The target is a MarR family transcriptional regulator from Actinomycetes.

Target sequence: MSRTPDRPPAPLSPEQQETWFAYMRVMLRLGYEMNRQLQTDSELSLPDYDVLNALADSPDGRLQLTALATRLAWERSRLSHHLQRMSARGLVERSPSATDRRATDAVLTAAGRAALAEATPGHADLVRRMFFDGLDPALLPPLRAALEQVHEQVLTHGTLPRPGQPQRRLPGLAAAD

Starting minibinder sequence: MSKRRQELFYEIVALFSEGMATLFALMEEWDDAPESDGELDAAIRDAARRAALYYESRIDETYRKLLAA

All structures and effects on binding described here come from computation, and none has been measured in an experiment.

## Round 1: I59M

With I59M, in the binder's second helix, predicted affinity rises sharply. Ile59 rests against target Phe21, whereas Met59 reaches both Phe21 and Met24. The first helix also gains contacts, as binder Val13 meets target Met24 and binder Met20 meets target Met27. The longer, unbranched side chain probably fits this hydrophobic surface better and lets both helices settle against it. I59M is carried forward.

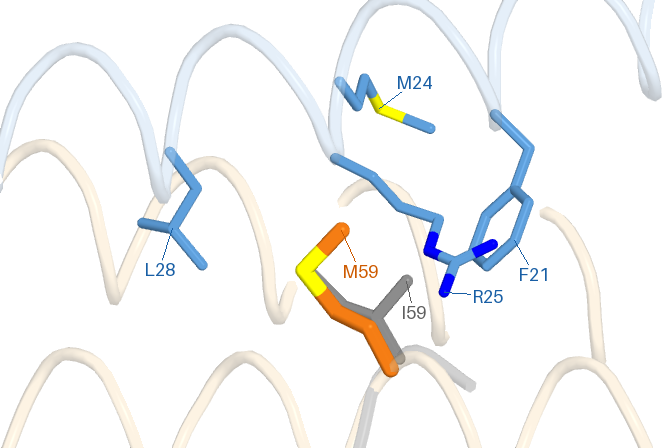
I59M near target Phe21 and Met24, with the old side chain in gray, the new one in orange and target residues in blue. These views use one predicted model apiece and draw its polar contacts as dashes; the text follows the consensus of the predictions, so the two can differ.

## Round 2: E56K

Reversing a charge on the second helix with E56K is expected to reduce affinity greatly. In the best design so far, Glu56 forms a salt bridge with target Arg29. The variant cannot be placed on the target with confidence, so its contacts are unknown, but lysine would plausibly turn that attraction into repulsion. Glu56 stays.

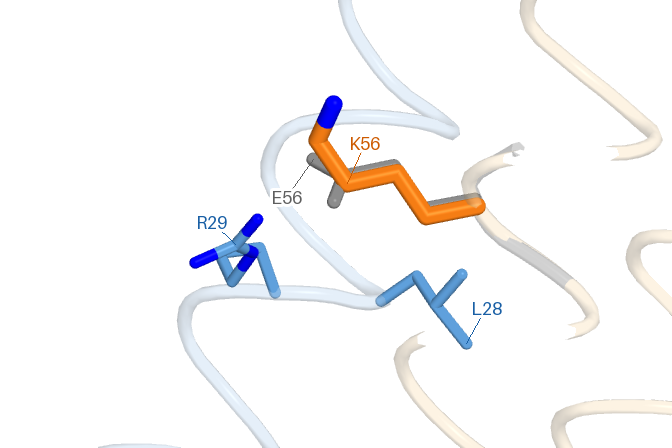
E56K laid onto the earlier design's pose, beside target Leu28 and Arg29.

## Round 3: E35W+E56W+Y63F

The variant E35W+E56W+Y63F is expected to be a much weaker binder. Beforehand, Glu35 in the binder's connecting loop only grazes target Arg89, while on the second helix Glu56 pairs with target Arg29 and Tyr63 lies against target Phe21. No reliable bound arrangement emerges for the variant. Losing the Glu56 salt bridge would be consistent with round 2, but no single substitution can be blamed, and none is kept.

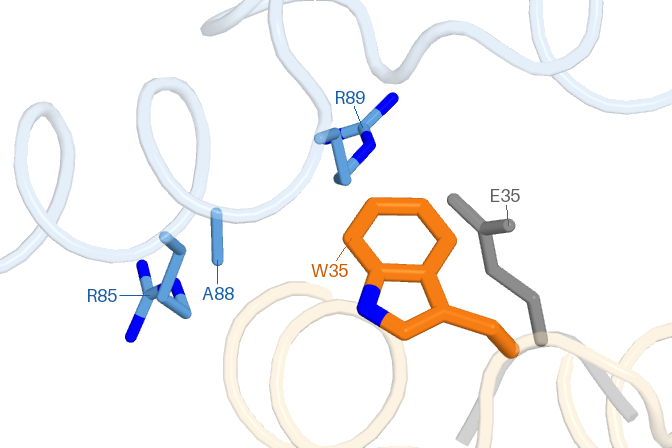
E35W superimposed on the earlier design's pose, near target Arg85, Ala88 and Arg89.

## Round 4: E39D

Predicted affinity is essentially unchanged by E39D. Neither glutamate nor aspartate makes a lasting contact with the target from this position early in the second helix. Shortening the side chain while keeping its charge therefore seems to matter little, and the binder retains Glu39.

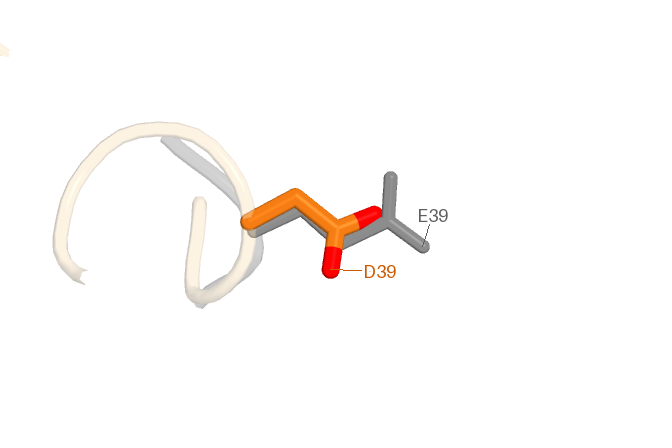
E39D, with no target residue near enough to be drawn.

## Round 5: L23W

Predicted affinity falls steeply with L23W, in the first helix. Leu23 sits against target Tyr32. Trp23 keeps that partner and adds target Gly31, Asn35 and Leu46, but binder Met20 loses its contact with target Met27. The bulky indole may hold the neighboring part of the helix away from the target, so touching more residues need not mean a better fit. The substitution is dropped.

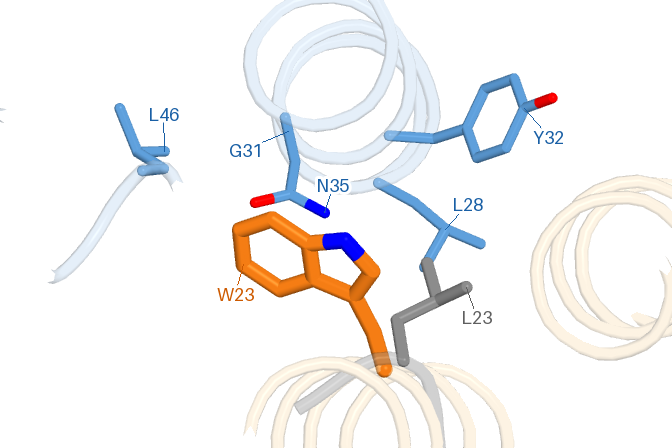
L23W among target Gly31, Tyr32, Asn35 and Leu46.

## Round 6: L23F

L23F puts a smaller aromatic ring at the same position and is expected to reduce affinity. Like leucine, Phe23 lies against target Tyr32, yet the contact between binder Met20 and target Met27 again disappears. The penalty is milder than with tryptophan, which suggests a site with limited room, where the cost grows with ring size. Leu23 remains.

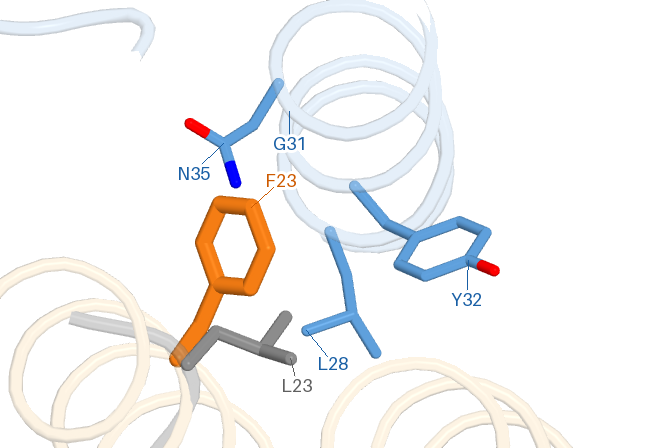
L23F beside target Leu28, Gly31, Tyr32 and Asn35.

## Round 7: M27T

M27T, further along the first helix, is expected to enhance affinity. Met27 leans on target Asn35 and Pro47. Thr27 preserves the Pro47 contact and forms a hydrogen bond with Asn35. Threonine offers both a hydroxyl and a methyl group on a short side chain, which appears to suit this partly polar patch. M27T joins I59M in the best design so far.

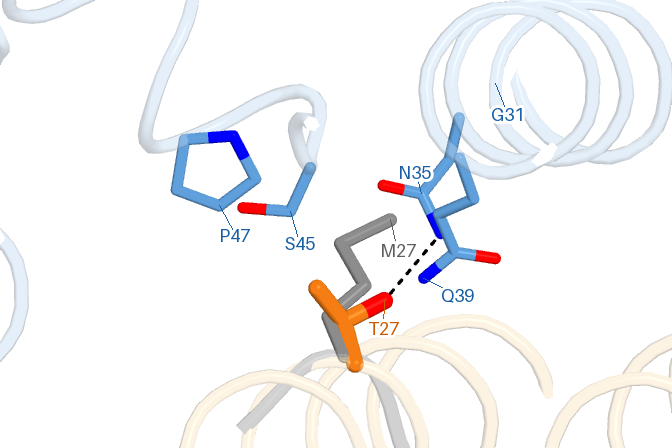
M27T with target Asn35, Gln39, Ser45 and Pro47.

## Round 8: E35D

The loop substitution E35D leaves predicted affinity about where it was. In the best design so far, Glu35 now forms a salt bridge with target Arg89, which the shorter Asp35 hardly reaches. That pairing apparently contributes little, as is common for salt bridges on flexible loops exposed to water. E35D is not adopted.

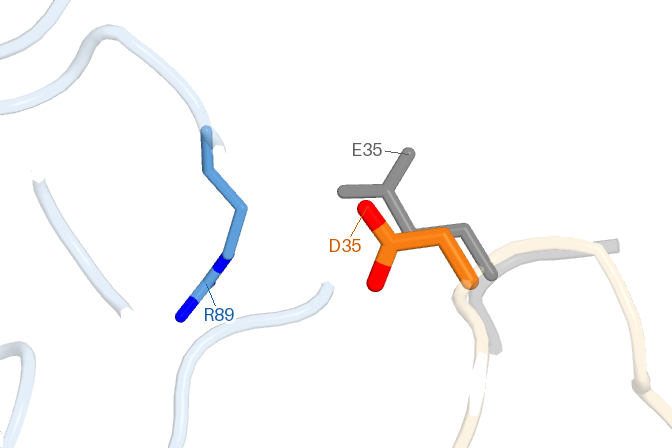
E35D next to target Arg89.

## Round 9: F9L

With F9L, in the first helix, the design is expected to be a weaker binder. Phe9 nestles among target Leu12, Gln17 and Trp20, and Leu9 keeps only Gln17. Elsewhere, binder Ile12 replaces Val13 against target Met24 and binder Thr27 presses closer to target Asn35, while binder Phe16 loses target Leu28 and the loop's salt bridge to target Arg89 breaks. Leucine seems too small to span the surface that the ring covers, and Phe9 is kept.

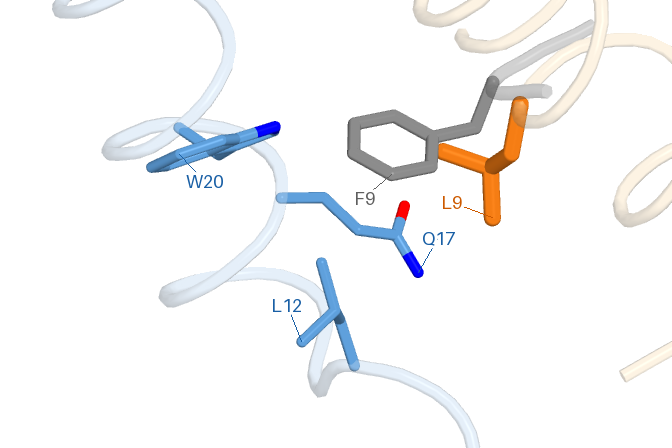
F9L among target Leu12, Gln17 and Trp20.

## Round 10: D32A

D32A, at the end of the first helix, has no appreciable effect on predicted affinity. Asp32 lies against target Arg85 and forms a salt bridge with it, whereas Ala32 merely brushes it. The attraction may be largely offset by the cost of removing water from the charged groups. Asp32 stays, although it appears dispensable.

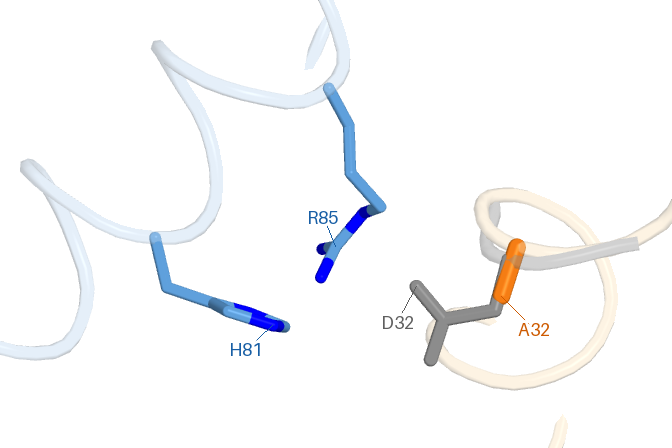
D32A near target His81 and Arg85.

## Round 11: A48F

A large fall in predicted affinity follows A48F, in the second helix. Ala48 fits against target Tyr32, and Phe48 touches both Tyr32 and Asn35. Meanwhile, binder Leu23 loses target Tyr32, binder Phe16 loses target Leu28, and the hydrogen bond from binder Thr27 to target Asn35 breaks. The ring probably acts as a wedge where a methyl group allows close approach. The binder keeps Ala48.

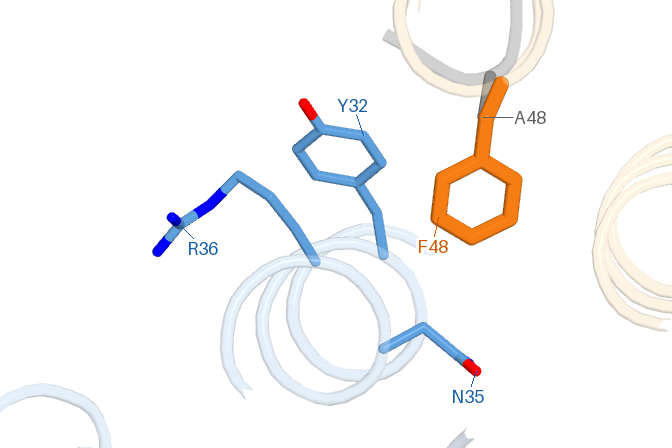
A48F beside target Tyr32, Asn35 and Arg36.

## Round 12: T27N

The T27N variant is expected to bind about as well as the best design so far. Thr27 hydrogen-bonds to target Asn35 and touches Pro47. Asn27 instead rests on Asn35 and hydrogen-bonds to target Gln39, which loses its contact with binder Arg45. One compact polar residue seems able to stand in for another by changing partners. With nothing gained, Thr27 remains.

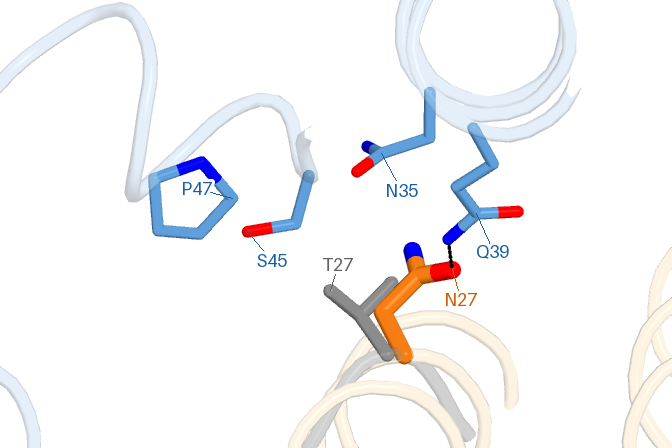
T27N among target Asn35, Gln39, Ser45 and Pro47.

## Round 13: T27H

Predicted affinity falls with T27H. His27 still hydrogen-bonds to target Asn35 and also lies against it, but threonine's contact with target Pro47 is gone. In addition, binder Glu35 comes close to the like charge of target Glu43. Taken with methionine, threonine and asparagine, this result suggests that the position favors a side chain that is small as well as polar. T27H is set aside.

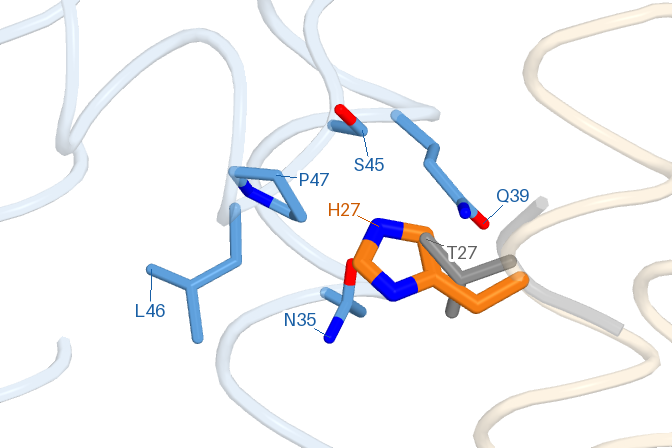
T27H near target Asn35, Gln39, Leu46 and Pro47.

## Round 14: R49L

Removing a charge from the second helix with R49L makes little difference to predicted affinity. Arg49 and Leu49 both lie against target Tyr32, and in the variant binder Arg45 gains a hydrogen bond to target Thr40. The tyrosine contact probably depends on side-chain surface more than on charge. R49L is not carried forward.

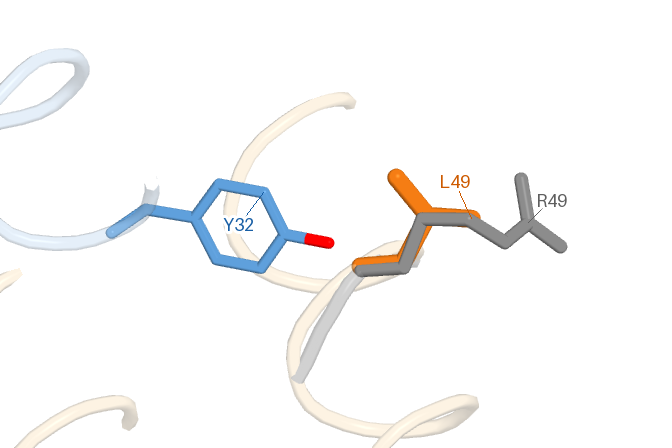
R49L against target Tyr32.

## Round 15: F24R+W30L+D31Q

Together, the first-helix substitutions F24R+W30L+D31Q are expected to reduce affinity severely. Phe24 lies against target Arg78, and Arg24 keeps that contact but brings like charges together. Trp30 covers target Gln39, Glu43, Leu44 and Ser45, of which Leu30 retains only Gln39.

Gln31 preserves the hydrogen bond from Asp31 to target Ser45 and replaces a like-charge approach to target Asp48 with a hydrogen bond, though it leaves target His82 and Arg85. Binder Arg45 trades its packing against target Gln39 for hydrogen bonds to that residue's backbone and to Thr40, and the loop's salt bridge to target Arg89 is lost. Repulsion at position 24 and lost coverage at 30 may outweigh the new hydrogen bonds, but the effects cannot be separated. The set is discarded.

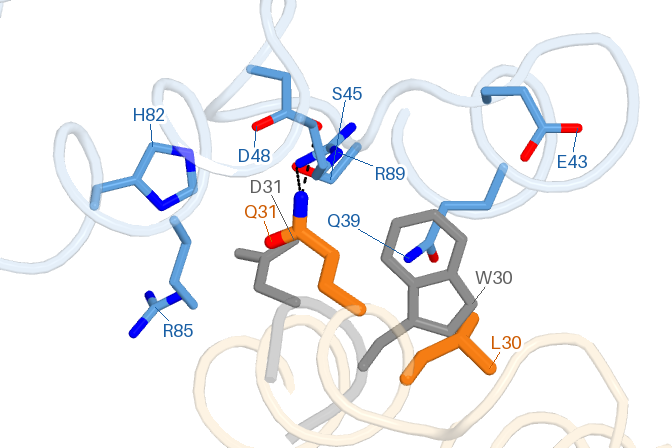
D31Q+W30L with target Gln39, Glu43, Ser45, Asp48, His82 and Arg85.

## Round 16: F9I+L23Y+D32N

A far weaker binder is expected from F9I+L23Y+D32N. In the best design so far, Phe9 contacts target Leu12, Gln17 and Trp20, Leu23 meets target Tyr32, and Asp32 pairs with target Arg85. The variant's placement is too uncertain to assign new contacts. Earlier rounds cast suspicion on removing the ring at position 9 and adding one at 23, more than on neutralizing 32, but these exact substitutions are not tested singly. None is retained.

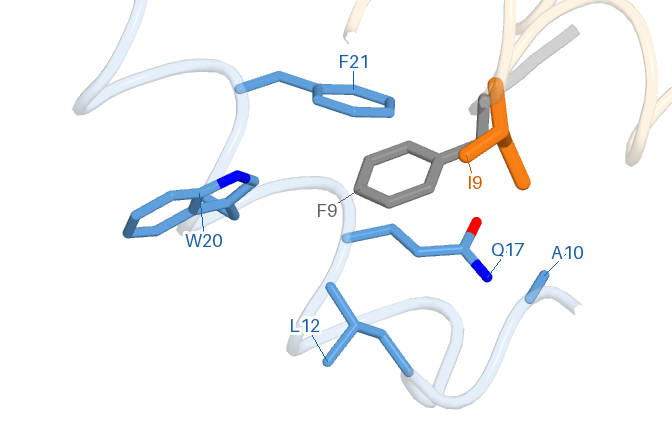
F9I overlaid on the earlier design's pose, near target Leu12, Gln17, Trp20 and Phe21.

## Round 17: R49F

Predicted affinity holds steady with R49F. Phe49 takes over the contact between Arg49 and target Tyr32, while binder Arg45 leaves target Gln39 and hydrogen-bonds to Thr40. Arginine, leucine and phenylalanine all serve about equally here, so position 49 appears to have room that neighboring position 48 lacks. Arg49 is left in place.

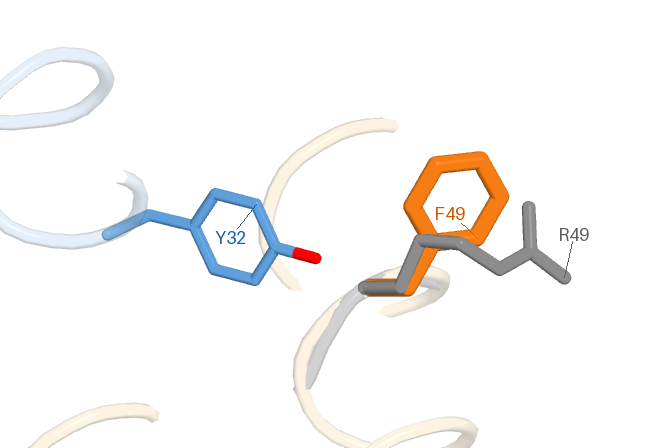
R49F beside target Tyr32.

## Round 18: M1Q+D41K+L66M

Predicted affinity rises with M1Q+D41K+L66M. At the binder's N terminus, Met1 grazes target Gln17, and Gln1 has no persistent partner. On the second helix, neither Asp41 nor Lys41 engages the target steadily, while Met66 makes a glancing contact with target Gln17 that Leu66 lacks.

The clearer gains lie elsewhere: binder Arg5 meets target Pro14, and binder Tyr63 and Leu67 settle against target Glu18. The substituted residues' own contacts do not explain the improvement, and none can be credited alone. All three are kept.

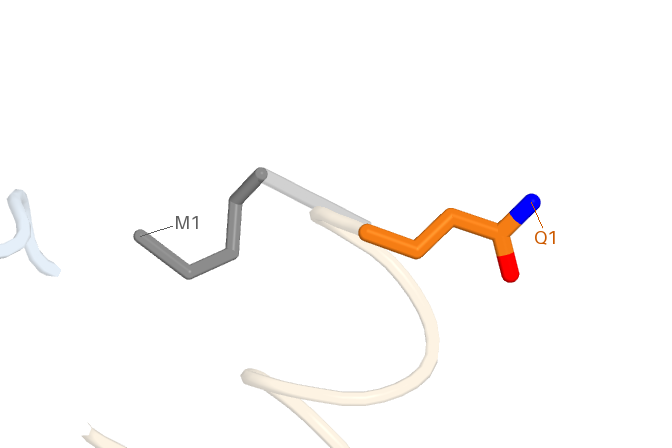
M1Q with the old binder laid onto the new pose and no target residue close enough to be drawn.

## The best design and what the target favors

The best design overall carries M1Q+M27T+D41K+I59M+L66M and is expected to be a much stronger binder than the starting design. Its interface is modelled with confidence.

Final sequence: QSKRRQELFYEIVALFSEGMATLFALTEEWDDAPESDGELKAAIRDAARRAALYYESRMDETYRKMLAA

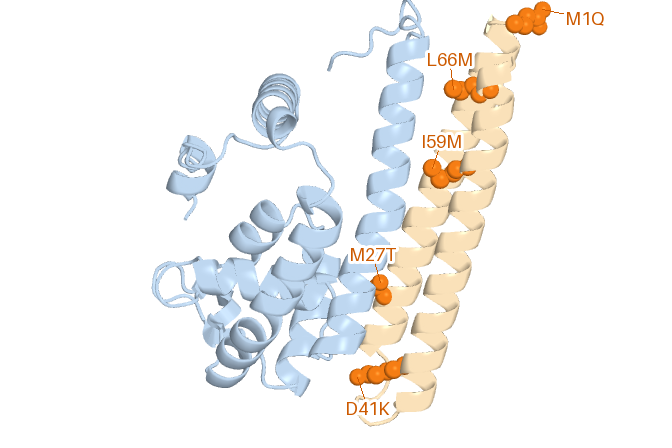
The whole final complex, with the target in pale blue, the binder in pale orange and side chains that differ from the start as orange spheres.

The predictions favor a closely fitted hydrophobic face along the target helix that bears Trp20, Phe21, Met24, Met27 and Leu28. On the binder, this means an aromatic ring at position 9 and a flexible methionine at 59, with Phe16 and Met20 also in contact but untested. Around target Tyr32, they favor leucine at binder position 23 and alanine at 48. Aromatic bulk is best avoided at both, although position 49 tolerates it.

Among polar contacts, the predictions favor a small hydrogen-bonding residue, threonine or asparagine, at binder position 27, and an acidic side chain at 56 opposite target Arg29, where a positive charge is best avoided. The salt bridges from binder positions 32 and 35 appear optional. On the less direct evidence of grouped substitutions, the predictions also favor keeping Phe24, Trp30 and Asp31 together and carrying Gln1, Lys41 and Met66 as a set.